# Substitutions in a minibinder against a fungal peptidase S9 protein

The target was a peptidase S9 prolyl oligopeptidase catalytic domain-containing protein from Fungi incertae sedis.

Target sequence: MVKYGLSEGKPTEKGLKIDAQTVLAYIKQHPILKHTKLIAYGQSLGGSVAISLVSRNEEQFDALIIENTFLSVPLLVPHIFPALRHLVYLVHQTWKSYKTIKYVHHVPILFLSSLKDELVPPGHMAKLYNICQTSGVKVWRDFENGTHNDTCMQNGFFEAIAEFVRDNVWNLD

Starting minibinder: MSFFEKLFKKLFKKKKFKEDISFLKFLRKLYKALEKKGGPDSSDIALIGFFVDSNGKAILIFVNPDEVDKVLEELKKKSS

Here is the predicted structure of the unmutated complex.
Amino acid sequence: MVKYGLSEGKPTEKGLKIDAQTVLAYIKQHPILKHTKLIAYGQSLGGSVAISLVSRNEEQFDALIIENTFLSVPLLVPHIFPALRHLVYLVHQTWKSYKTIKYVHHVPILFLSSLKDELVPPGHMAKLYNICQTSGVKVWRDFENGTHNDTCMQNGFFEAIAEFVRDNVWNLD
Amino acid sequence: MSFFEKLFKKLFKKKKFKEDISFLKFLRKLYKALEKKGGPDSSDIALIGFFVDSNGKAILIFVNPDEVDKVLEELKKKSS
């Protein structure tokens, strides 16, 4: 479980990072869950949270999975809100995944990218893949007809995750 | 409406993770796929999943369907 971290009011970058760290601490102190293989998974903004959590706690994770994640909020704004492109300097919750992903040094990473993503241009995921310097395996899986929020409905989505887990978390010979 | 509220609504429009049934279907499909890959014990996987809903509320999910009910009950006790 989950205490679904429904923050009262608006979620903030600092608040979401604290919530993620709290869940990690809970898992690592839980008598059953502390013995599990631990994977961080995030979609869209949740991918930014997952990258941030892993980058600060990498030795506690076995893998990272990100889906349709953007490079940063300022770099996303011109696509989603073209009329506001000149106001990106006012964005204080930037979620700069292009920086934080550089601090993922050894876990394997699965990149799940919908090629018809109407909100996050697929080039963001491609750039995250190229920027990432993990010594672990980088696995790429795209979905030709996937959109921003329907990737998990595409054929092969769960199979790609399961294969990644088998090959890189369980390390079955 | 603030800039971030507009951003969250755009990013997560049409997302339907508000229902417990939707999350249960996600978990079931994940664990069925793990079982098909012949892993020795799919219950030894925990997943910290980060989802943000269409209202901008963050949802932190970890995945271990064999333990989900126990963990939910433990968290209800601590939060009450």
């Amino acid at each position: 479980m989950v205490k679904y971290g429904l923050s009262e009011g608006k979620p903030t970058e600092k608040g979401l990072k604290i919530d993620a760290q709290t869940v990690l601490a809970y898992i690592k102190q839980h008598p059953i869950l502390k013995h599990t293989k631990l994977i961080a998974y995030g979609q869209s903004l949740g991918g930014s949270v997952a990258i941030s959590l892993v980058s600060r706690n990498e030795e506690q994770f076995d893998a990272l999975i990100i889906e349709n994640t953007f490079l940063s909020v300022p770099l996303l704004v011109p696509h989603i809100f073209p009329a506001l492109r000149h106001l990106v300097y006012l964005v204080h919750q930037t979620w700069k995944s292009y920086k934080t992903i550089k601090y993922v040094h050894h876990v394997p990473i699965l990149f799940l990218s919908s090629l018809k993503d109407e909100l996050v241009p697929p080039g963001h995921m491609a750039k995250l893949y190229n920027i990432c310097q993990t010594s672990g395996v980088k696995v790429w899986r795209d979905f030709e007809n996937g959109t921003h929020n329907d990737t998990c409905m595409q054929n092969g989505f769960f199979e790609a995750i399961a294969e990644f887990v088998r090959d890189n978390v369980w390390n079955l010979d | 409406m603030s800039f971030f509220e507009k951003l969250f609504k755009k990013l997560f429009k049409k997302k339907k993770f508000k229902e417990d049934i939707s999350f249960l279907k996600f978990l079931r499909k994940l664990y069925k796929a793990l079982e098909k890959k012949g892993g020795p014990d799919s219950s030894d996987i925990a997943l910290i999943g980060f989802f943000v809903d269409s209202n901008g509320k963050a949802i932190l999910i970890f995945v271990n369907p064999d333990e989900v009910d126990k963990v939910l009950e433990e968290l209800k006790k601590k939060s009450s």

No experiment underlies the structures or binding outcomes below; all are computed predictions.

1. This variant changed binder leucine 30 to aspartate, leucine 34 to phenylalanine and glutamate 67 to aspartate. From the binder's second helix, Leu30 had contacted target Phe158 and Ile161, and Leu34 target Ala162, Val165 and Trp170; loop residue Glu67 had no consistent partner. The variant was predicted to bind far worse than the starting design. It could not be placed reliably, possibly because a charge now faced a hydrophobic surface.

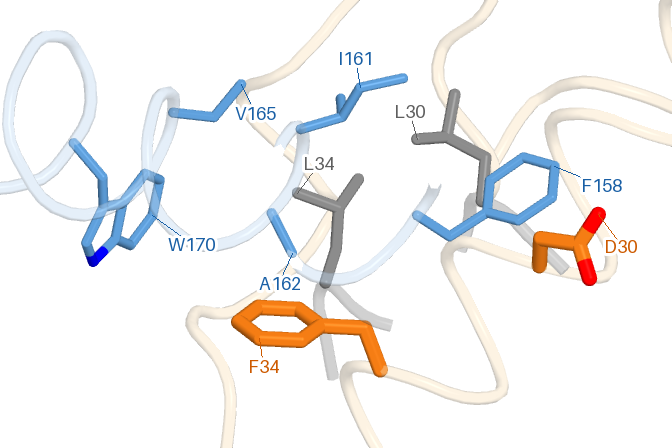
Leucine 34 to phenylalanine and leucine 30 to aspartate near target Phe158, Ile161 and Trp170, with old side chains gray, new ones orange and target residues blue. Dashes in these pictures mark polar contacts in a single prediction; the discussion ignores those that don't recur across predictions.

2. Binder leucine 11 was changed to valine, phenylalanine 26 to isoleucine and alanine 33 to serine. Leu11, in the first helix, had touched target Ile80 and hydrogen-bonded through its backbone to target His148 and Asn149. In the second helix, Phe26 had met target Tyr41, Cys152, Phe157 and Phe158, and Ala33 target Phe158. Together the substitutions were predicted to diminish binding. No dependable binding mode emerged, although all three new residues generally favor helices less, which may have contributed.

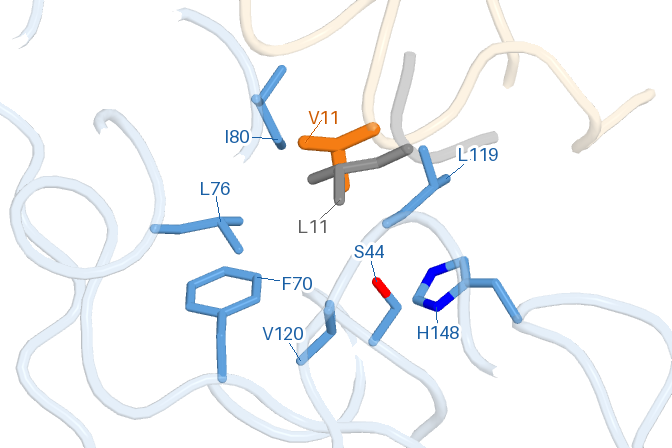
Leucine 11 to valine near target Ile80, Leu119 and His148.

3. The substitutions were proline 40 to isoleucine, in a binder loop touching target Trp170 and Leu172, and alanine 46 to valine, in the first strand beside target Thr36. This variant was predicted to bind better and became the running best. Ile40 lay against target Arg166 and Trp170, while Val46 added target Leu38 and kept its backbone hydrogen bonds to target Lys37 and Ile39. Valine suits strands and offers more nonpolar surface than alanine, but either substitution could have supplied the gain.

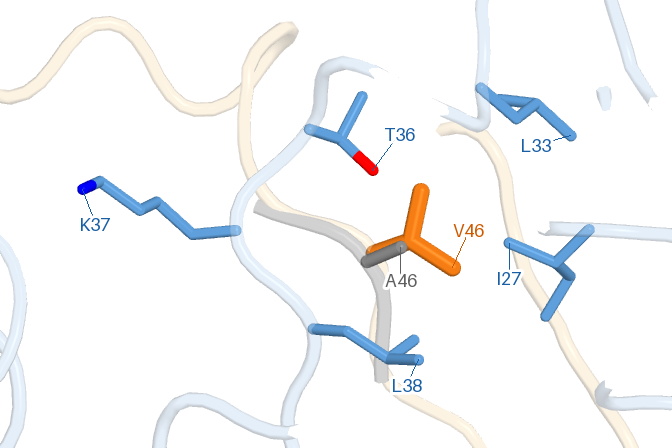
Alanine 46 to valine near target Thr36, Lys37 and Leu38.

4. Binder valine 46, against target Thr36 and Leu38, was changed to isoleucine, and isoleucine 61, in the second strand against target Tyr4, to arginine. Relative to the running best, the pair was predicted to diminish binding. Ile46 additionally reached target Leu33 and Arg61 stayed on target Tyr4, but binder Phe62 and Asn64 lost backbone hydrogen bonds to target Lys3 and Met1. Looser pairing with the target's N-terminus may have outweighed the added contact.

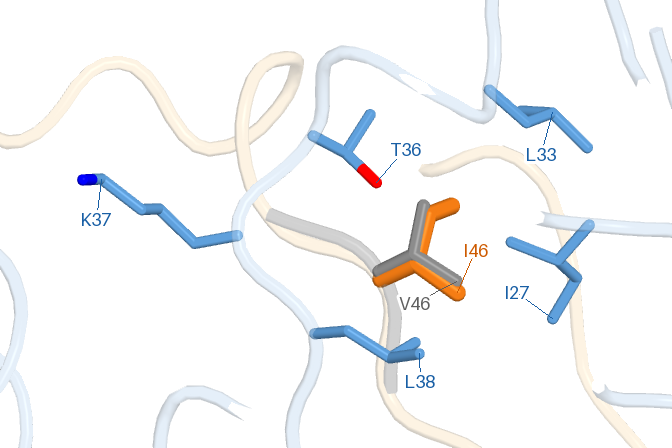
Valine 46 to isoleucine near target Leu33, Thr36 and Leu38.

5. Two binder loop residues were changed, isoleucine 40 to valine and phenylalanine 62 to leucine. Ile40 had touched target Arg166 and Trp170, while Phe62 had covered target Val23, Tyr26, Ile27 and Leu33 and shared a backbone hydrogen bond with target Lys3. The variant was predicted to bind worse. Val40 kept both partners, but Leu62 made no lasting contact and the binder shifted, suggesting that this hydrophobic patch favored a broad ring.

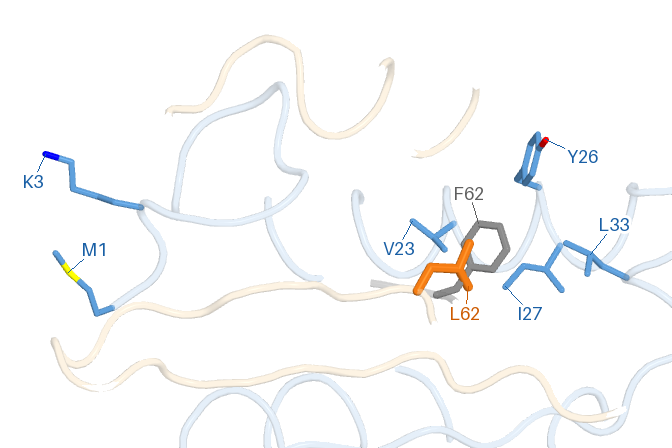
Phenylalanine 62 to leucine near target Val23, Tyr26, Ile27 and Leu33.

6. This variant combined binder lysine 37 to tryptophan, isoleucine 40 to methionine and phenylalanine 62 to tyrosine. Lys37, in the second helix, had touched target Ala162 and formed a salt bridge with target Glu163; the other two had the contacts just described. The combination was predicted to diminish binding. Tyr62 preserved the ring's contacts, Met40 added target Val165, and Trp37 met target Glu159, Ala162 and Arg166. Tryptophan cannot form a salt bridge, which was one plausible cost.

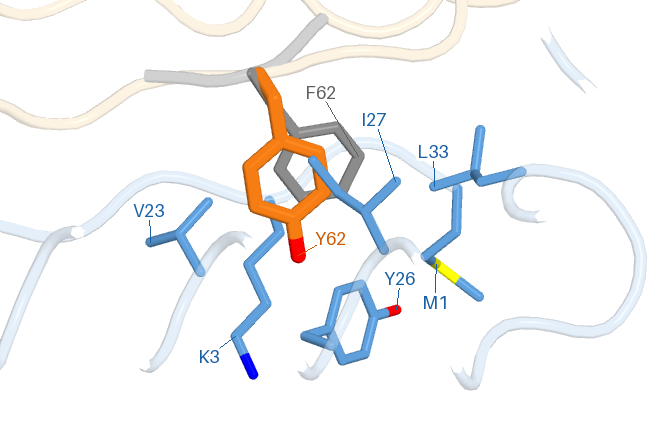
Phenylalanine 62 to tyrosine near target Lys3, Tyr26 and Leu33.

7. Binder leucine 24, a second-helix residue with no regular target partner, was changed to valine, and phenylalanine 62, on the patch around target Tyr26, to tyrosine. The result was predicted to bind worse than the running best. Val24 also stayed clear of the target, and Tyr62 lost target Leu33. A polar hydroxyl on a nonpolar patch or a less stable helix could have been responsible.

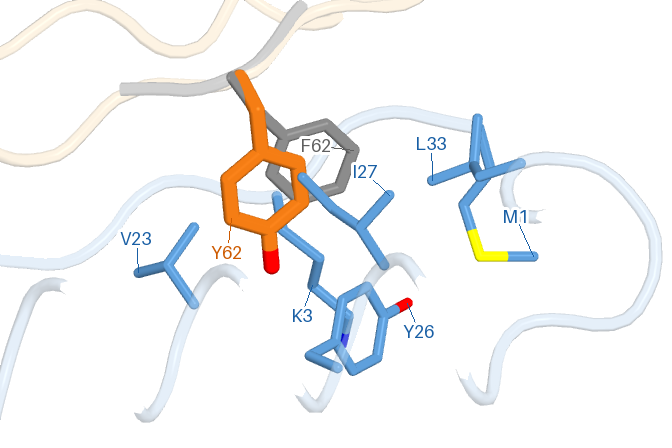
Phenylalanine 62 to tyrosine beside target Val23, Ile27 and Leu33.

8. The sole substitution was binder lysine 29 to tyrosine, at a second-helix position touching target Phe158. It was predicted to diminish binding. Tyr29 found no additional partner, and farther along the helix binder Lys37 lost target Ala162 and its salt bridge to target Glu163. The ring may have nudged the helix without offering enough in return.

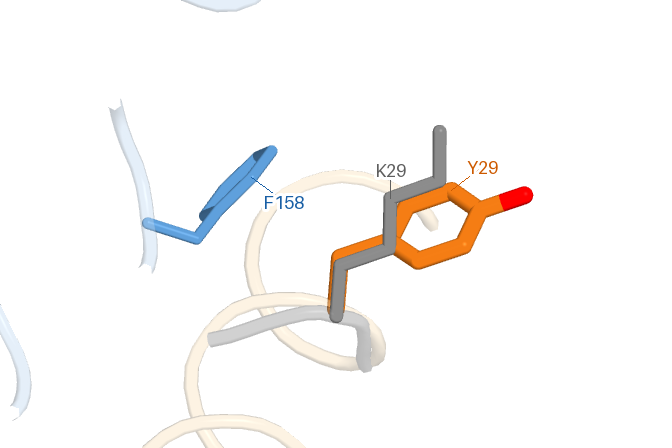
Lysine 29 to tyrosine beside target Phe158.

9. Binder leucine 7 was changed to valine and phenylalanine 26 to valine. Leu7, in the first helix, had contacted target Val73, Ile80 and Phe81, and Phe26 target Tyr41, Cys152, Phe157 and Phe158. The variant was predicted to bind worse. Val7 retained only target Phe81 and Val26 only target Cys152, so the shorter side chains probably left both hydrophobic sites underfilled.

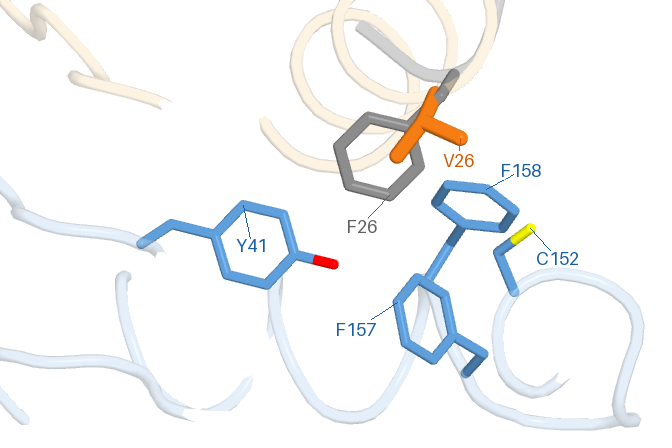
Phenylalanine 26 to valine near target Tyr41, Cys152, Phe157 and Phe158.

10. Binder isoleucine 40, against target Arg166 and Trp170, was changed to threonine, and phenylalanine 62, against target Tyr26 and its neighbors, to tyrosine. These substitutions were predicted to diminish binding. Tyr62 kept the original contacts, whereas the smaller, polar Thr40 disengaged from the target, a likely cost. All three Tyr62 variants had fallen short, but each carried other substitutions, leaving tyrosine's own effect unresolved.

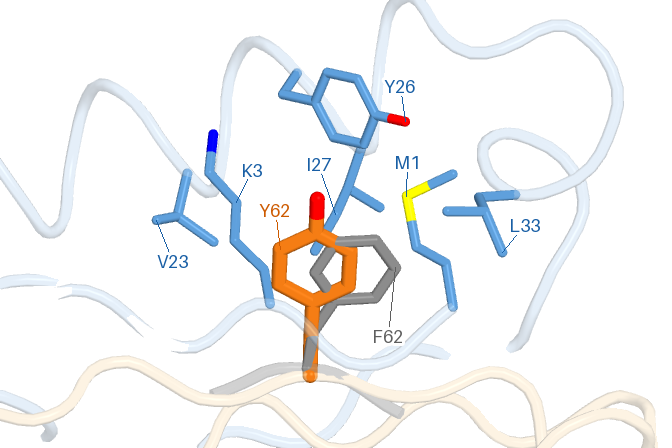
Phenylalanine 62 to tyrosine near target Val23, Tyr26 and Ile27.

11. This variant changed binder leucine 7 to tryptophan and isoleucine 45 to tyrosine. Leu7 had rested on target Val73, Ile80 and Phe81, and Ile45, in the first strand, on target Ile39 and Trp170. It was predicted to bind far worse. Its position on the target was too uncertain to assign contacts, but one or both bulky rings may have overfilled a site suited to an aliphatic side chain.

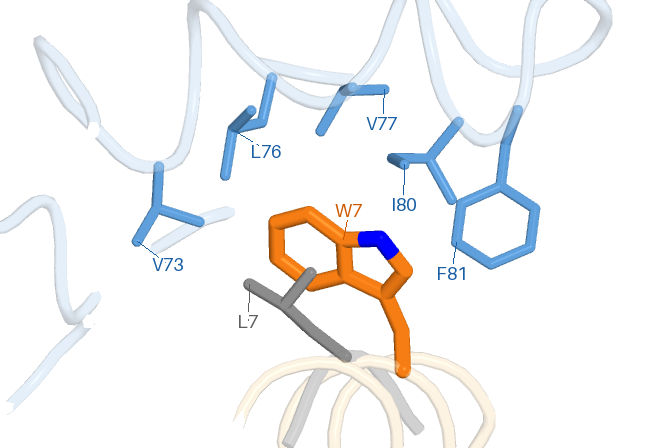
Leucine 7 to tryptophan near target Val73, Ile80 and Phe81.

12. Binder leucine 47, in the first strand against target Tyr41, was changed to phenylalanine. This substitution alone was predicted to boost binding, and the variant became the running best. Phe47 exchanged target Tyr41 for target Ile39 and Ile161. The larger ring appeared to fill hydrophobic space between a target strand and helix.

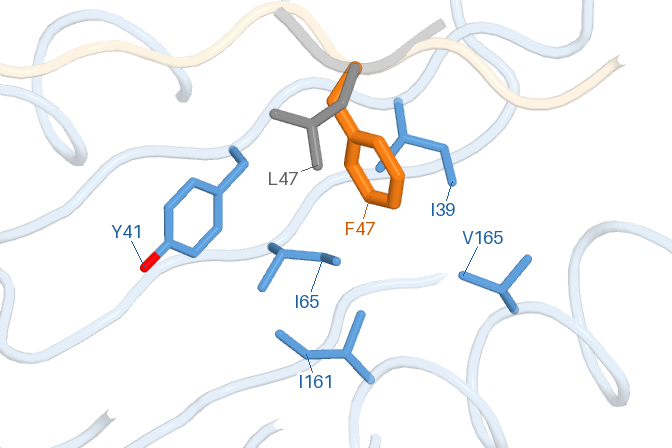
Leucine 47 to phenylalanine near target Ile39, Tyr41 and Ile161.

13. The binder substitutions were glycine 38 to alanine, isoleucine 48 to leucine and phenylalanine 50 to methionine. Gly38, in the second helix, had only grazed target Arg166. In the first strand, Ile48 had contacted target Val23, Ile27, Leu38, Ala40 and Phe61, and Phe50 target Ala20, Gly46, Val49, Ala50 and Leu53. Predicted to bind far better, this variant became the running best. Ala38 met target Ala162 and Arg166, while Leu48 kept only target Val23 and Ile27 as packing partners. Met50 lay on target Ala40, Gly46, Val49 and Ala50 and added a backbone hydrogen bond to target Gln43. Binder Lys37 now formed its salt bridge with target Glu159. Flexible methionine may have allowed closer strand pairing, and alanine may have steadied the helix, but their effects were not separated.

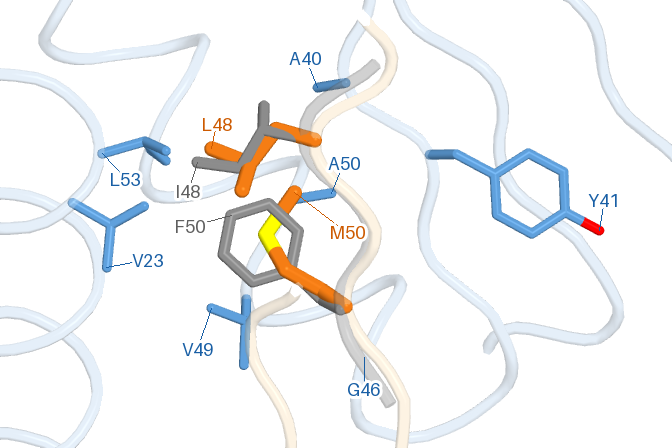
Phenylalanine 50 to methionine and isoleucine 48 to leucine near target Val23, Ala40, Gly46 and Val49.

14. Binder leucine 30, against target Phe158 and Ile161, was changed to alanine. The substitution was predicted to diminish binding sharply. Ala30 kept target Phe158 but no longer reached target Ile161, and binder Met50 lost its hydrogen bond to target Gln43. Because alanine favors helices, lost hydrophobic packing was the likelier cause, consistent with the result for the Asp30 variant.

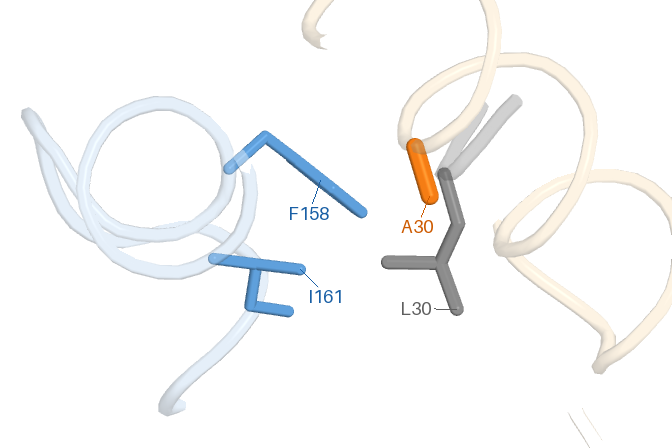
Leucine 30 to alanine near target Phe158 and Ile161.

15. Binder phenylalanine 51, in the first strand against target Tyr41 and Gln43, was changed to serine. The variant was predicted to bind worse than the running best. Ser51 merely brushed target Gly46. Binder Phe23 picked up target Tyr41 and binder Asp20 hydrogen-bonded to target Tyr4, but these gains apparently did not replace the ring's packing.

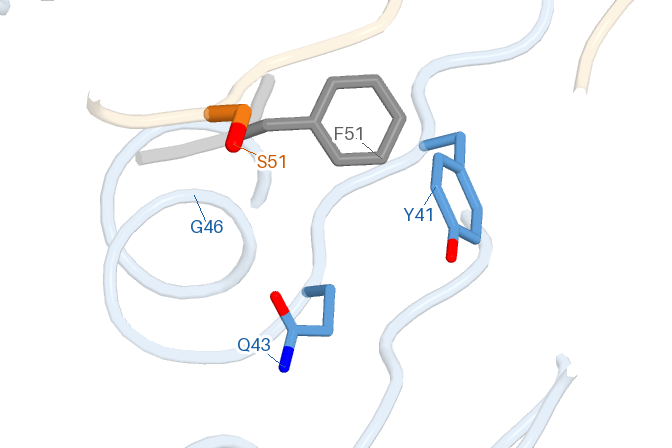
Phenylalanine 51 to serine near target Tyr41, Gln43 and Gly46.

16. This variant paired binder phenylalanine 8 to glutamate with methionine 50 to proline. Phe8, in the first helix, had touched target Leu45, and Met50 had shared backbone hydrogen bonds with target Tyr41 and Gln43. It was predicted to bind far worse. The binder shifted, Glu8 scarcely reached target Pro11, and Pro50 lost both hydrogen bonds. Proline lacks the amide hydrogen used in strand pairing and glutamate is a poor partner for leucine, so both plausibly contributed.

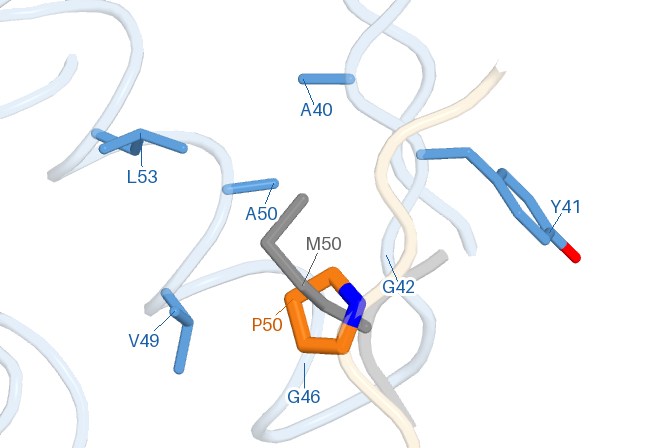
Methionine 50 to proline near target Tyr41, Gly46 and Val49.

17. Binder glycine 49 was changed to phenylalanine, phenylalanine 51 to serine and phenylalanine 62 to valine. First-strand Gly49 had made marginal contact with target Tyr41, Phe51 had met target Tyr41 and Gln43, and Phe62 target Val23, Tyr26, Ile27 and Leu33. The combination was predicted to diminish binding greatly. Phe49 settled against target Tyr41, but Ser51 made only glancing contacts and Val62 packed against target Ile27 alone. The deficit exceeded that of Ser51 by itself, suggesting a further cost at position 49, 62 or both.

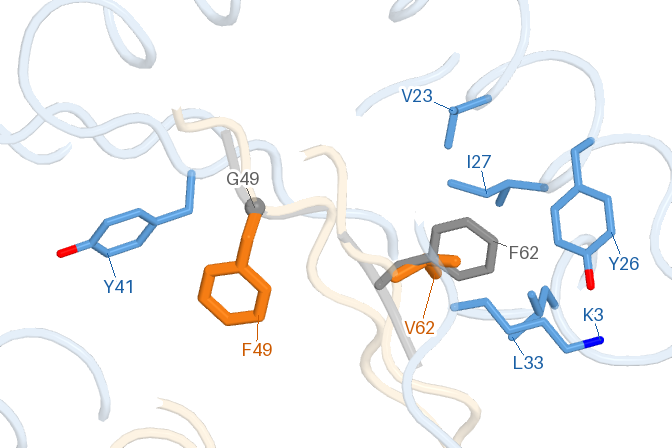
Phenylalanine 62 to valine and glycine 49 to phenylalanine near target Tyr26, Ile27 and Tyr41.

18. The binder substitutions were phenylalanine 4 to tyrosine, phenylalanine 26 to methionine and glycine 49 to phenylalanine. Phe4, in the first helix, had touched target Gln93, Phe26 the cluster around target Phe157, and Gly49 just the edge of target Tyr41. The variant was predicted to bind worse. Tyr4 added target Val91 and hydrogen bonds to the backbone of target His92 and Gln93. However, Met26 kept only target Phe158, and Phe49 met target Tyr41 while binder Phe51 lost it. Reduced aromatic packing may have outweighed the new bonds.

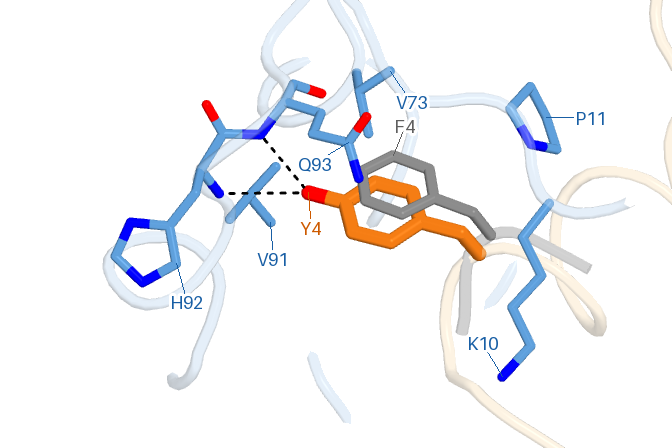
Phenylalanine 4 to tyrosine near target Val91, His92 and Gln93.

Variant 13 was the best design overall and was predicted to bind far better than the starting minibinder, with a confidently modelled interface. It carried the new binder residues Ala38, Ile40, Val46, Phe47, Leu48 and Met50.

Final sequence: MSFFEKLFKKLFKKKKFKEDISFLKFLRKLYKALEKKAGIDSSDIVFLGMFVDSNGKAILIFVNPDEVDKVLEELKKKSS

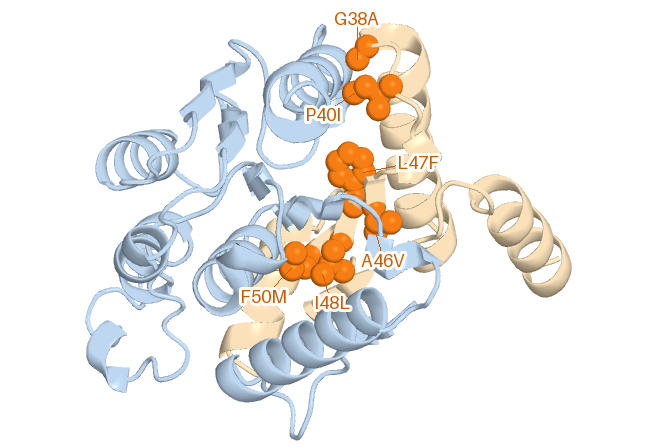
The final complex, with the target pale blue, the binder pale orange and side chains that differ from the start as orange spheres.

The predictions favored a largely hydrophobic interface built around a binder strand paired with target Lys37, Ile39, Tyr41 and Gln43. Along that strand, they favored phenylalanine at 47 to reach target Ile39 and Ile161, and phenylalanine at 51 against target Tyr41. The best design also had medium-sized nonpolar side chains at 45, 46, 48 and 50, with their backbone free to pair where needed.

Around the strand, single substitutions supported leucine over alanine at binder position 30 and lysine over tyrosine at 29, both facing target Phe158. Combined substitutions gave less direct support to phenylalanine at 26 near target Phe157, phenylalanine at 62 near target Tyr26, and leucine at 7 near target Phe81. They also pointed to alanine at 38, isoleucine at 40 beside target Trp170, and lysine at 37 within reach of a target glutamate.

The predictions argued against shrinking these hydrophobic anchors, placing charges on nonpolar patches or putting proline in the paired strand. Extra bulk was favored at binder position 47, but variants with new large rings at 7, 29, 34, 37, 45 or 49 were all predicted to bind worse.